Substitutions in a minibinder against a DUF3558 domain-containing protein

The binder covered a helical surface of a DUF3558 domain-containing protein from Betaproteobacteria, where aliphatic and charged side chains lie together, along with neighbouring loops. All structures and outcomes were computational predictions, and binding was never measured.

Target sequence: MNRFSLFLTAAFAAAPCAVLAQNDPCEILKIEEVNTLTAGNANKARANTTKAGLECSFLDAKQNAVLTVEIRGAKLPKAELDIEAENLQKIYRTSVKPVEIGDGGFWLTSKYELFFRKNKNIVRVVMNSNSDPKTIQARTESVGRLVETRLK

Starting 76-residue binder: MFSLKDPKRYNVKFEANGEPYTAEGLYYFQTYGKYTIYWQIDEDGDIDFFAFDGKTFYFLFLLTKEEVKELVESLQ

Co-folded model of the target and the binder:
Amino acid sequence: MNRFSLFLTAAFAAAPCAVLAQNDPCEILKIEEVNTLTAGNANKARANTTKAGLECSFLDAKQNAVLTVEIRGAKLPKAELDIEAENLQKIYRTSVKPVEIGDGGFWLTSKYELFFRKNKNIVRVVMNSNSDPKTIQARTESVGRLVETRLK
Amino acid sequence: MFSLKDPKRYNVKFEANGEPYTAEGLYYFQTYGKYTIYWQIDEDGDIDFFAFDGKTFYFLFLLTKEEVKELVESLQ
């Protein structure tokens, strides 16, 4: 019986090639579009590779995030997003609301985060700037729809 | 139901490339259909979540240690 760290094996086996070949959120969104959609003042896009996928943080002049978009490869069929929604609902003790973007998604109410799936991409959109609670979901979904139309 | 205080640790047998392995020190989170959801604290202090289908583990997502700290503070 082999003893082996699950984290190291799963991370090496699952992550590198699919993520790097596909969708880079810093290339999908232009800063001008981010500022229009967020009413923000981003002037820099910072790419980041995480264990989960590719992340782009759009930053203002003070290095504060205005918008963060993460794109990762799905590992499971449709159930993966449903599993994540249920997990996050339990973790944060908040509601999730279905949204009609891509193949389906949800809004994580207390965190103001949008998740959706398109084909084998799972996208997370977070509007980091301090936004009016009345409009933040709609503006975040507008970002999500733009990203969705540009996924390969 | 999520708690950092518990918990019972599980050792789970799985297969990779046709060979048997044991994943050690996993924490149970929930069952979703045929999947058992486990989590583990990694070397960076993040909490990684995995789905297990009886044979294979799939990395799903993580909470960063900063997100974990924020979560713990919100539960005061």
């Amino acid at each position: 019986m082999n003893r082996f760290s699950l984290f190291l094996t799963a991370a090496f086996a699952a992550a590198p090639c699919a993520v790097l070949a596909q969708n880079d959120p810093c290339e999908i969104l232009k800063i001008e579009e981010v500022n229009t959609l967020t009413a923000g003042n981003a002037n820099k896009a910072r790419a980041n590779t995480t264990k989960a996928g590719l992340e782009c943080s759009f930053l203002d002049a003070k290095q504060n995030a205005v918008l963060t978009v993460e794109i990762r490869g799905a590992k499971l069929p449709k159930a993966e997003l449903d599993i994540e929604a249920e997990n996050l609902q339990k973790i944060y003790r908040t509601s999730v609301k279905p949204v009609e973007i891509g193949d389906g998604g949800f809004w994580l109410t207390s965190k103001y985060e949008l998740f959706f799936r398109k084909n084998k991409n799972i996208v997370r959109v977070v509007m980091n700037s301090n936004s009016d609670p009345k409009t933040i979901q709609a503006r975040t979904e507008s970002v999500g729809r733009l990203v969705e139309t540009r996924l390969k | 139901m999520f708690s950092l205080k518990d918990p019972k640790r599980y050792n789970v047998k799985f297969e990779a490339n046709g060979e048997p392995y044991t994943a050690e020190g996993l924490y149970y989170f929930q069952t979703y259909g045929k999947y058992t959801i486990y989590w583990q604290i990694d070397e960076d202090g993040d909490i990684d979540f995995f789905a297990f289908d009886g044979k294979t583990f799939y990395f799903l997502f993580l909470l960063t240690k900063e997100e974990v700290k924020e979560l713990v503070e919100s539960l005061q």

The binder's strands lay against the target helix running from A79 to Y92, and its D42, D46 and D48 paired with target K51. Each step introduced substitutions into the template, meaning the best binder up to that point.

In step 1, Q40→W with A51→H was predicted to be deleterious. Among these strand residues, Q40 had made no lasting contact and A51 had only grazed target L76. The variant could not be placed reliably, so crowding by the larger rings remained only a possibility.

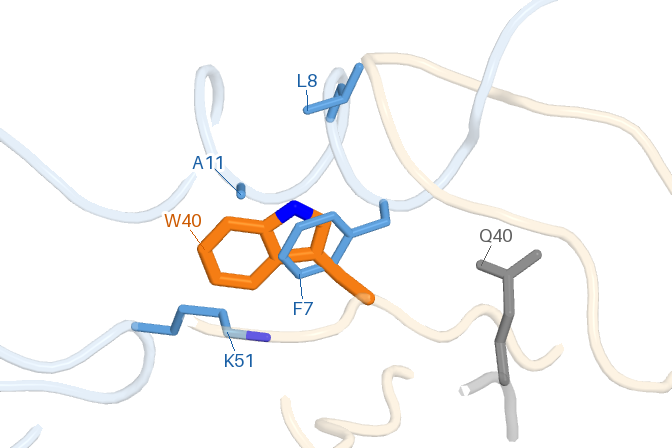
Q40→W overlaid on the template pose near target F7, L8, A11 and K51, with the old side chain gray, the new one orange and target residues blue. Each close-up shows one of several predicted models, with close polar atoms joined by dashes; the text follows the consensus of the predictions, so the two can differ.

Step 2, Y32→L, weakened predicted binding. The tyrosine, on strand 2, had rested against target D82, I83 and E86, whereas the leucine variant had no dependable pose. A flat ring may cover this stretch of helix better than a branched side chain.

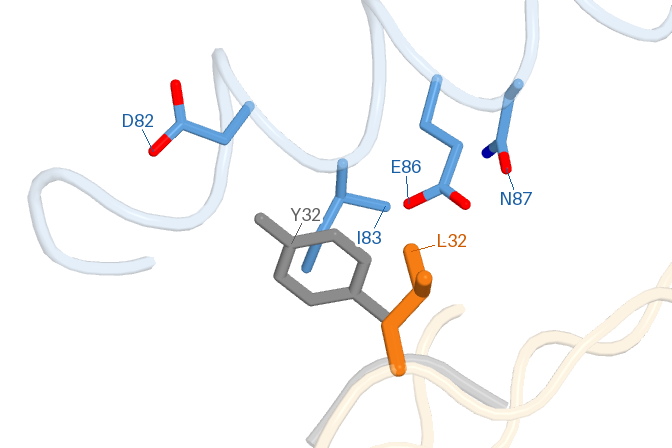
Y32→L overlaid on the template pose near target D82, I83, E86 and N87.

Step 3 combined D44→N and F61→I and was expected to reduce affinity. Binder loop residue D44 had brushed target K51, while F61 on strand 5 had contacted target E84, N87, L88 and I91. The variant's placement was uncertain, and neither substitution could be singled out.

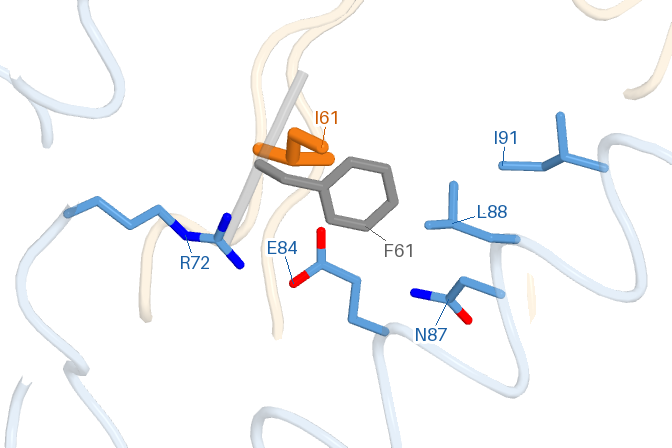
F61→I overlaid on the template pose near target E84, N87, L88 and I91.

E70→L, in step 4, was predicted to be deleterious. It removed a glutamate of the binder helix that had formed a salt bridge with target K111, and no reliable complex emerged. Either the lost charge or an exposed hydrophobic group might have been responsible.

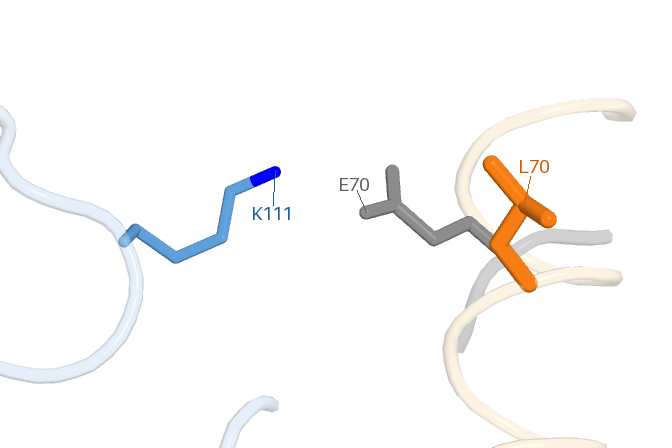
E70→L beside target K111.

Step 5 introduced D42→Q and F61→R, and predicted binding was much stronger. On strand 3, Q42 gave up the aspartate's salt bridge and only skimmed target K51 and T9. R61 still packed against target E84 and L88 and added a salt bridge to E84, despite the nearby positive charge of target R124. Arginine plausibly suited this site by offering both an aliphatic stem and a charged tip. Elsewhere, binder F29 reached target K90, and binder E70 lost its bridge. The variant became the template.

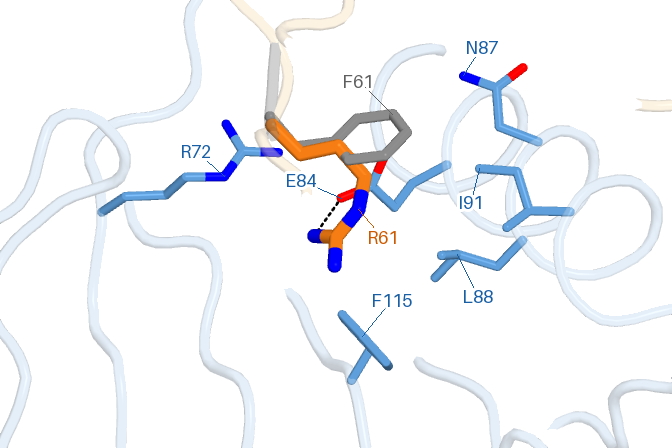
F61→R among target R72, E84, N87, L88, I91 and F115.

In step 6, P20→E with Y32→F was predicted to be neutral and was not retained. Position 20 on strand 2 had no persistent contact in either form, and F32 preserved the packing on target D82, I83 and E86. Together with step 2, this suggested that the ring mattered more than its hydroxyl.

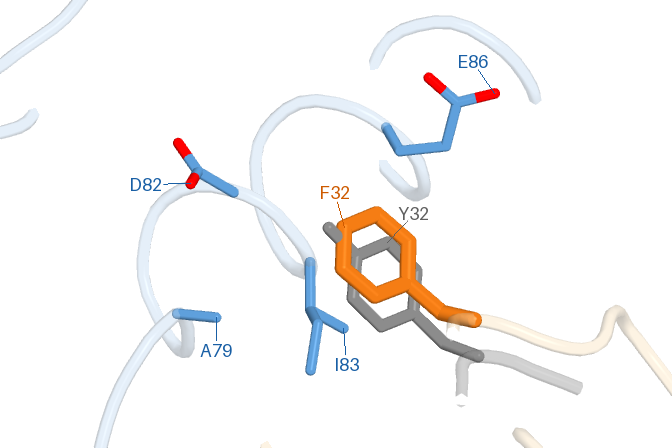
Y32→F against target A79, D82, I83 and E86.

I37→A and Y58→H, in step 7, were expected to reduce affinity sharply. Shortening I37 on strand 3 removed its contact with target I83, and H58 on strand 5 kept target L76 but lost K75. The binder shifted, and new contacts, including a bridge from its E66 to target K111, apparently did not compensate.

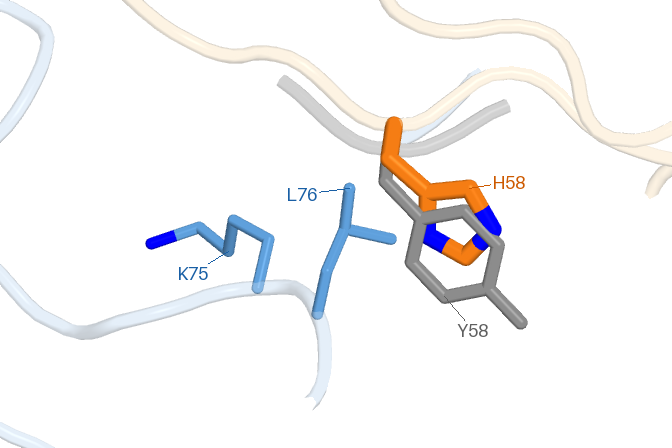
Y58→H beside target K75 and L76.

Step 8 paired F29→N with E43→D, giving weaker predicted binding. On strand 2, F29 had packed against target N87, K90 and I91. N29 instead made hydrogen bonds to N87 and K90, while its binder neighbour Q30 lost its own bonds to both. Loop position 43 stayed out of contact. The new polar interactions may simply have displaced existing ones at the cost of packing.

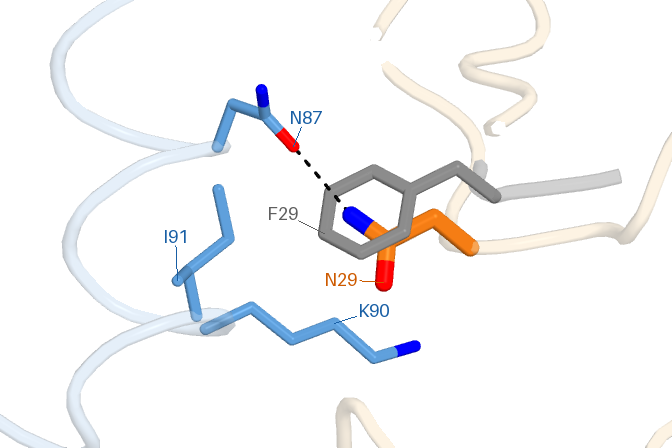
F29→N beside target N87, K90 and I91.

In step 9, Y21→F with A51→L was predicted to be deleterious. F21 on strand 2 gained contact with target F7, and L51 packed against target L76 and I83, which alanine had scarcely approached. However, binder F2 left target I91, and binder Q30 and L60 lost hydrogen bonds to target N87 and R72, respectively. These losses may have outweighed the local gains.

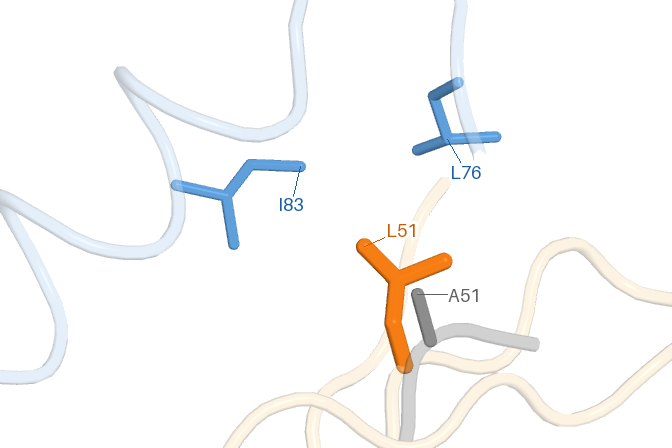
A51→L near target L76 and I83.

Step 10, L62→V with L71→I, was expected to enhance affinity, and both substitutions entered the template. V62 on strand 5 touched target K51 more lightly than leucine had, while I71 in the binder helix kept the packing on target I91 and Y92. Other contacts were lost, so the contacts did not explain the gain.

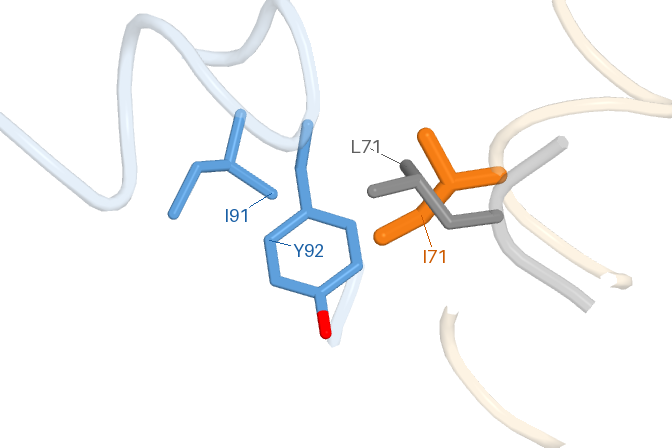
L71→I against target I91 and Y92.

F29→L, in step 11, was predicted to be beneficial and was carried forward. Leucine retained target N87 and K90 but released I91. Binder F2 now packed on target I91 and made a backbone hydrogen bond with target R93, and binder M1 reached target K90, although binder Q30 lost its bond to that lysine. A smaller side chain that was still nonpolar may have made room for the binder's N-terminus.

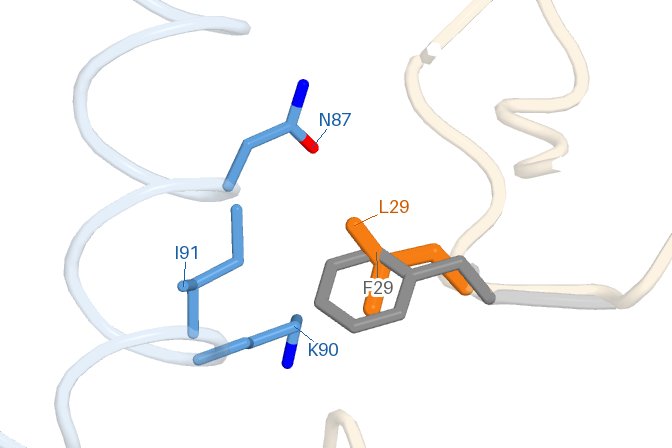
F29→L beside target N87, K90 and I91.

With Q30→I in step 12, predicted binding was much weaker. The glutamine, on strand 2, had hydrogen-bonded to target N87 and lain against target K90. Isoleucine packed on target E86 and K90 but could not supply that bond, suggesting that this polar patch favored an amide.

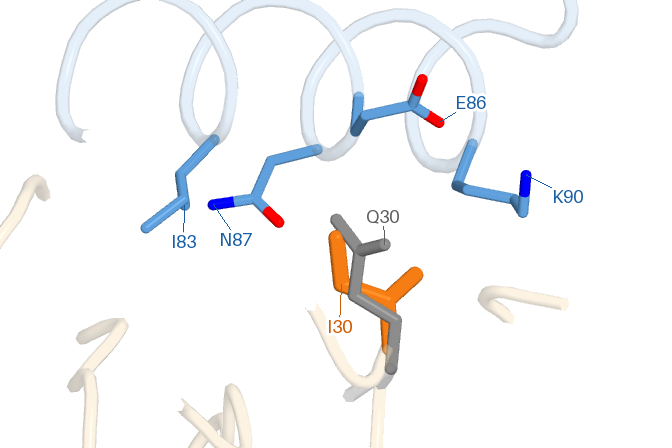
Q30→I among target I83, E86, N87 and K90.

Step 13, the reversion Q42→D, was expected to reduce affinity. A glancing contact with target K51 became a salt bridge again, while binder M1 lost target K90. With binder D46 and D48 already near K51, another carboxylate may have crowded like charges. Glutamine was thus favored in its own right on this template, so the gain in step 5 could not be assigned wholly to R61.

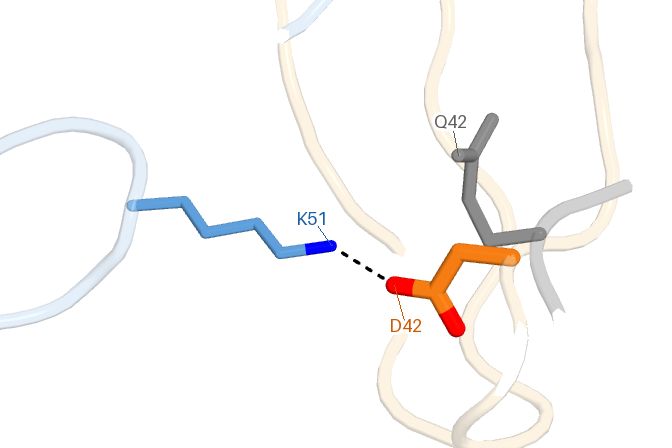
Q42→D beside target K51.

In step 14, F59→L left predicted binding essentially unchanged and was not adopted. This strand 5 position kept target K51, lost target A52 and gained a backbone hydrogen bond with target K75. Binder R61 also left target L88 and formed an additional salt bridge. The ring at position 59 appeared dispensable.

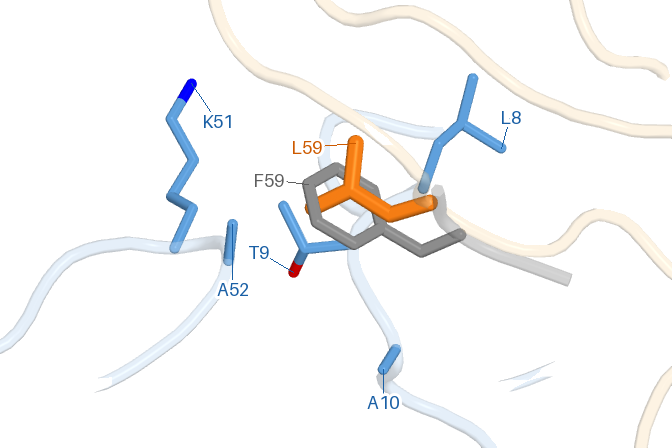
F59→L near target L8, T9, A10, K51 and A52.

Step 15, Q40→L, was predicted to be deleterious. In this template Q40 rested against target F7, whereas leucine found no stable partner. The longer reach of glutamine may have maintained that contact.

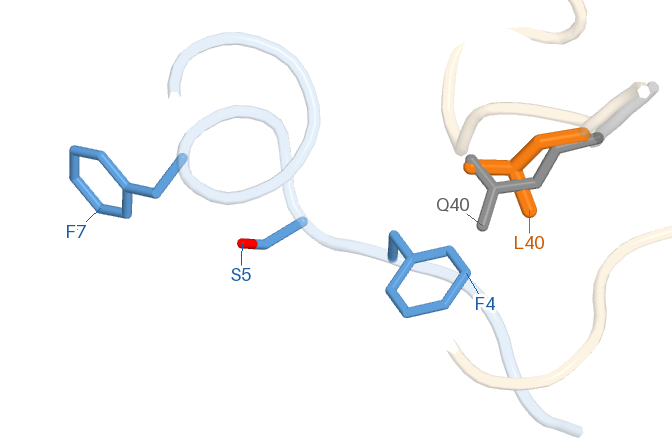
Q40→L near target F4, S5 and F7.

F2→Y and Q30→I together, in step 16, were expected to reduce affinity greatly. In the binder's N-terminal loop, F2 had packed on target I91 and made backbone hydrogen bonds with target K90 and R93. Y2 held none of these, and binder M1 also disengaged. I30 touched target E86, N87 and K90 without the hydrogen bond. Because Q30→I alone had carried a large predicted penalty, the tyrosine's share was unclear.

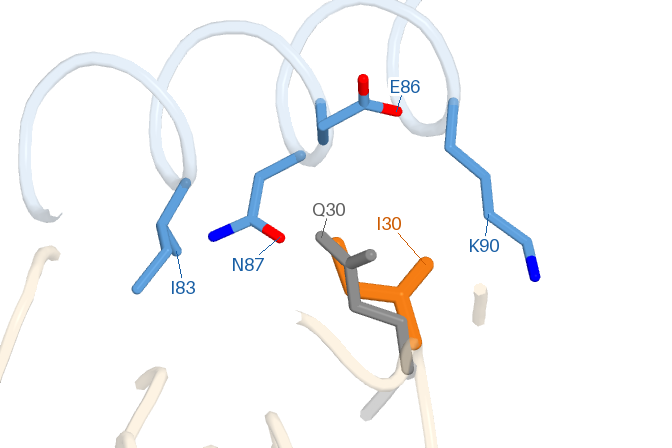
Q30→I near target I83, E86, N87 and K90.

Step 17 combined F2→W with Q40→L, and predicted binding was weaker. W2 stayed on target I91 but lost the backbone hydrogen bonds, while position 40 exchanged target F7 for F4. Q40→L had been unfavorable alone, so tryptophan evidently failed to rescue it, though its own effect was unresolved.

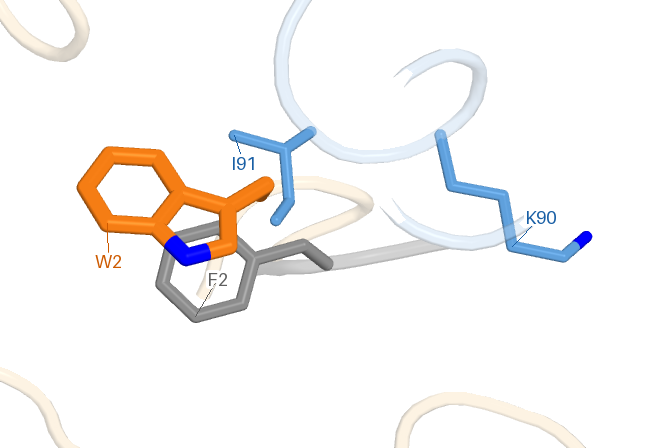
F2→W beside target K90 and I91.

In step 18, A23→E with F57→W was predicted to be strongly deleterious. Neither strand position had a lasting contact in the template, and only E23 acquired one, with target L6. Binder M1 lost target K90 and R93, and binder L60 lost target E80. The effect may have been indirect and could not be traced to either substitution.

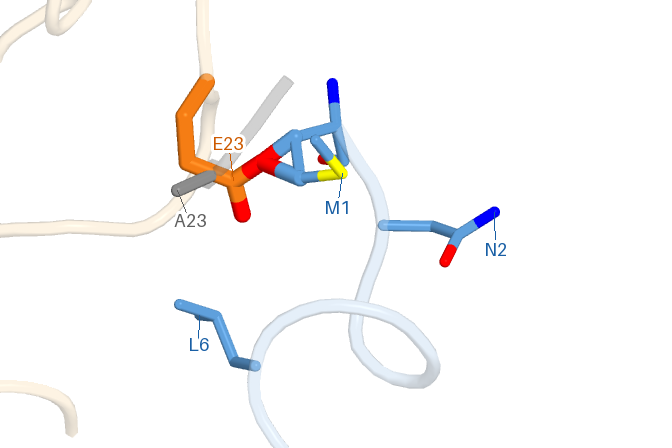
A23→E near target M1, N2 and L6, with the template overlaid on the new pose.

The best design was the template from step 11, which carried F29→L, D42→Q, F61→R, L62→V and L71→I. Its interface was modelled with confidence, and its predicted binding was much stronger than that of the starting binder.

Final sequence: MFSLKDPKRYNVKFEANGEPYTAEGLYYLQTYGKYTIYWQIQEDGDIDFFAFDGKTFYFLRVLTKEEVKEIVESLQ

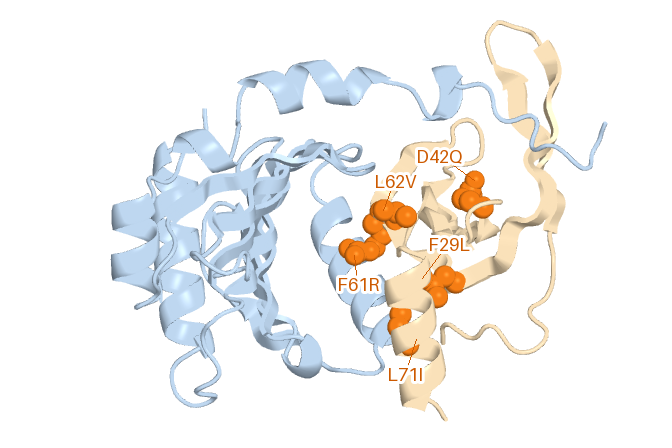
The final complex, with the target pale blue, the binder pale orange and side chains that differ from the start shown as orange spheres.

Overall, the predictions favored nonpolar coverage of the target helix, combined with well-placed polar groups. Around target L76 and I83, this meant an aromatic ring at binder position 32 and retention of binder I37 and Y58, which were tested only together. Around target N87, K90 and I91, it meant leucine at position 29, a hydrogen-bonding glutamine at 30 and an N-terminus seated through F2. Binder R61, facing target E84 and L88, was favored in combination with a neutral Q42, as was the pair V62 and I71. Glutamine was preferred to leucine at position 40. The predictions argued against making positions 30 or 70 aliphatic and against restoring the acid at 42, and paired substitutions cast doubt on a polar residue at 29 or added bulk at 51. An extra contact or salt bridge did not by itself ensure stronger predicted binding.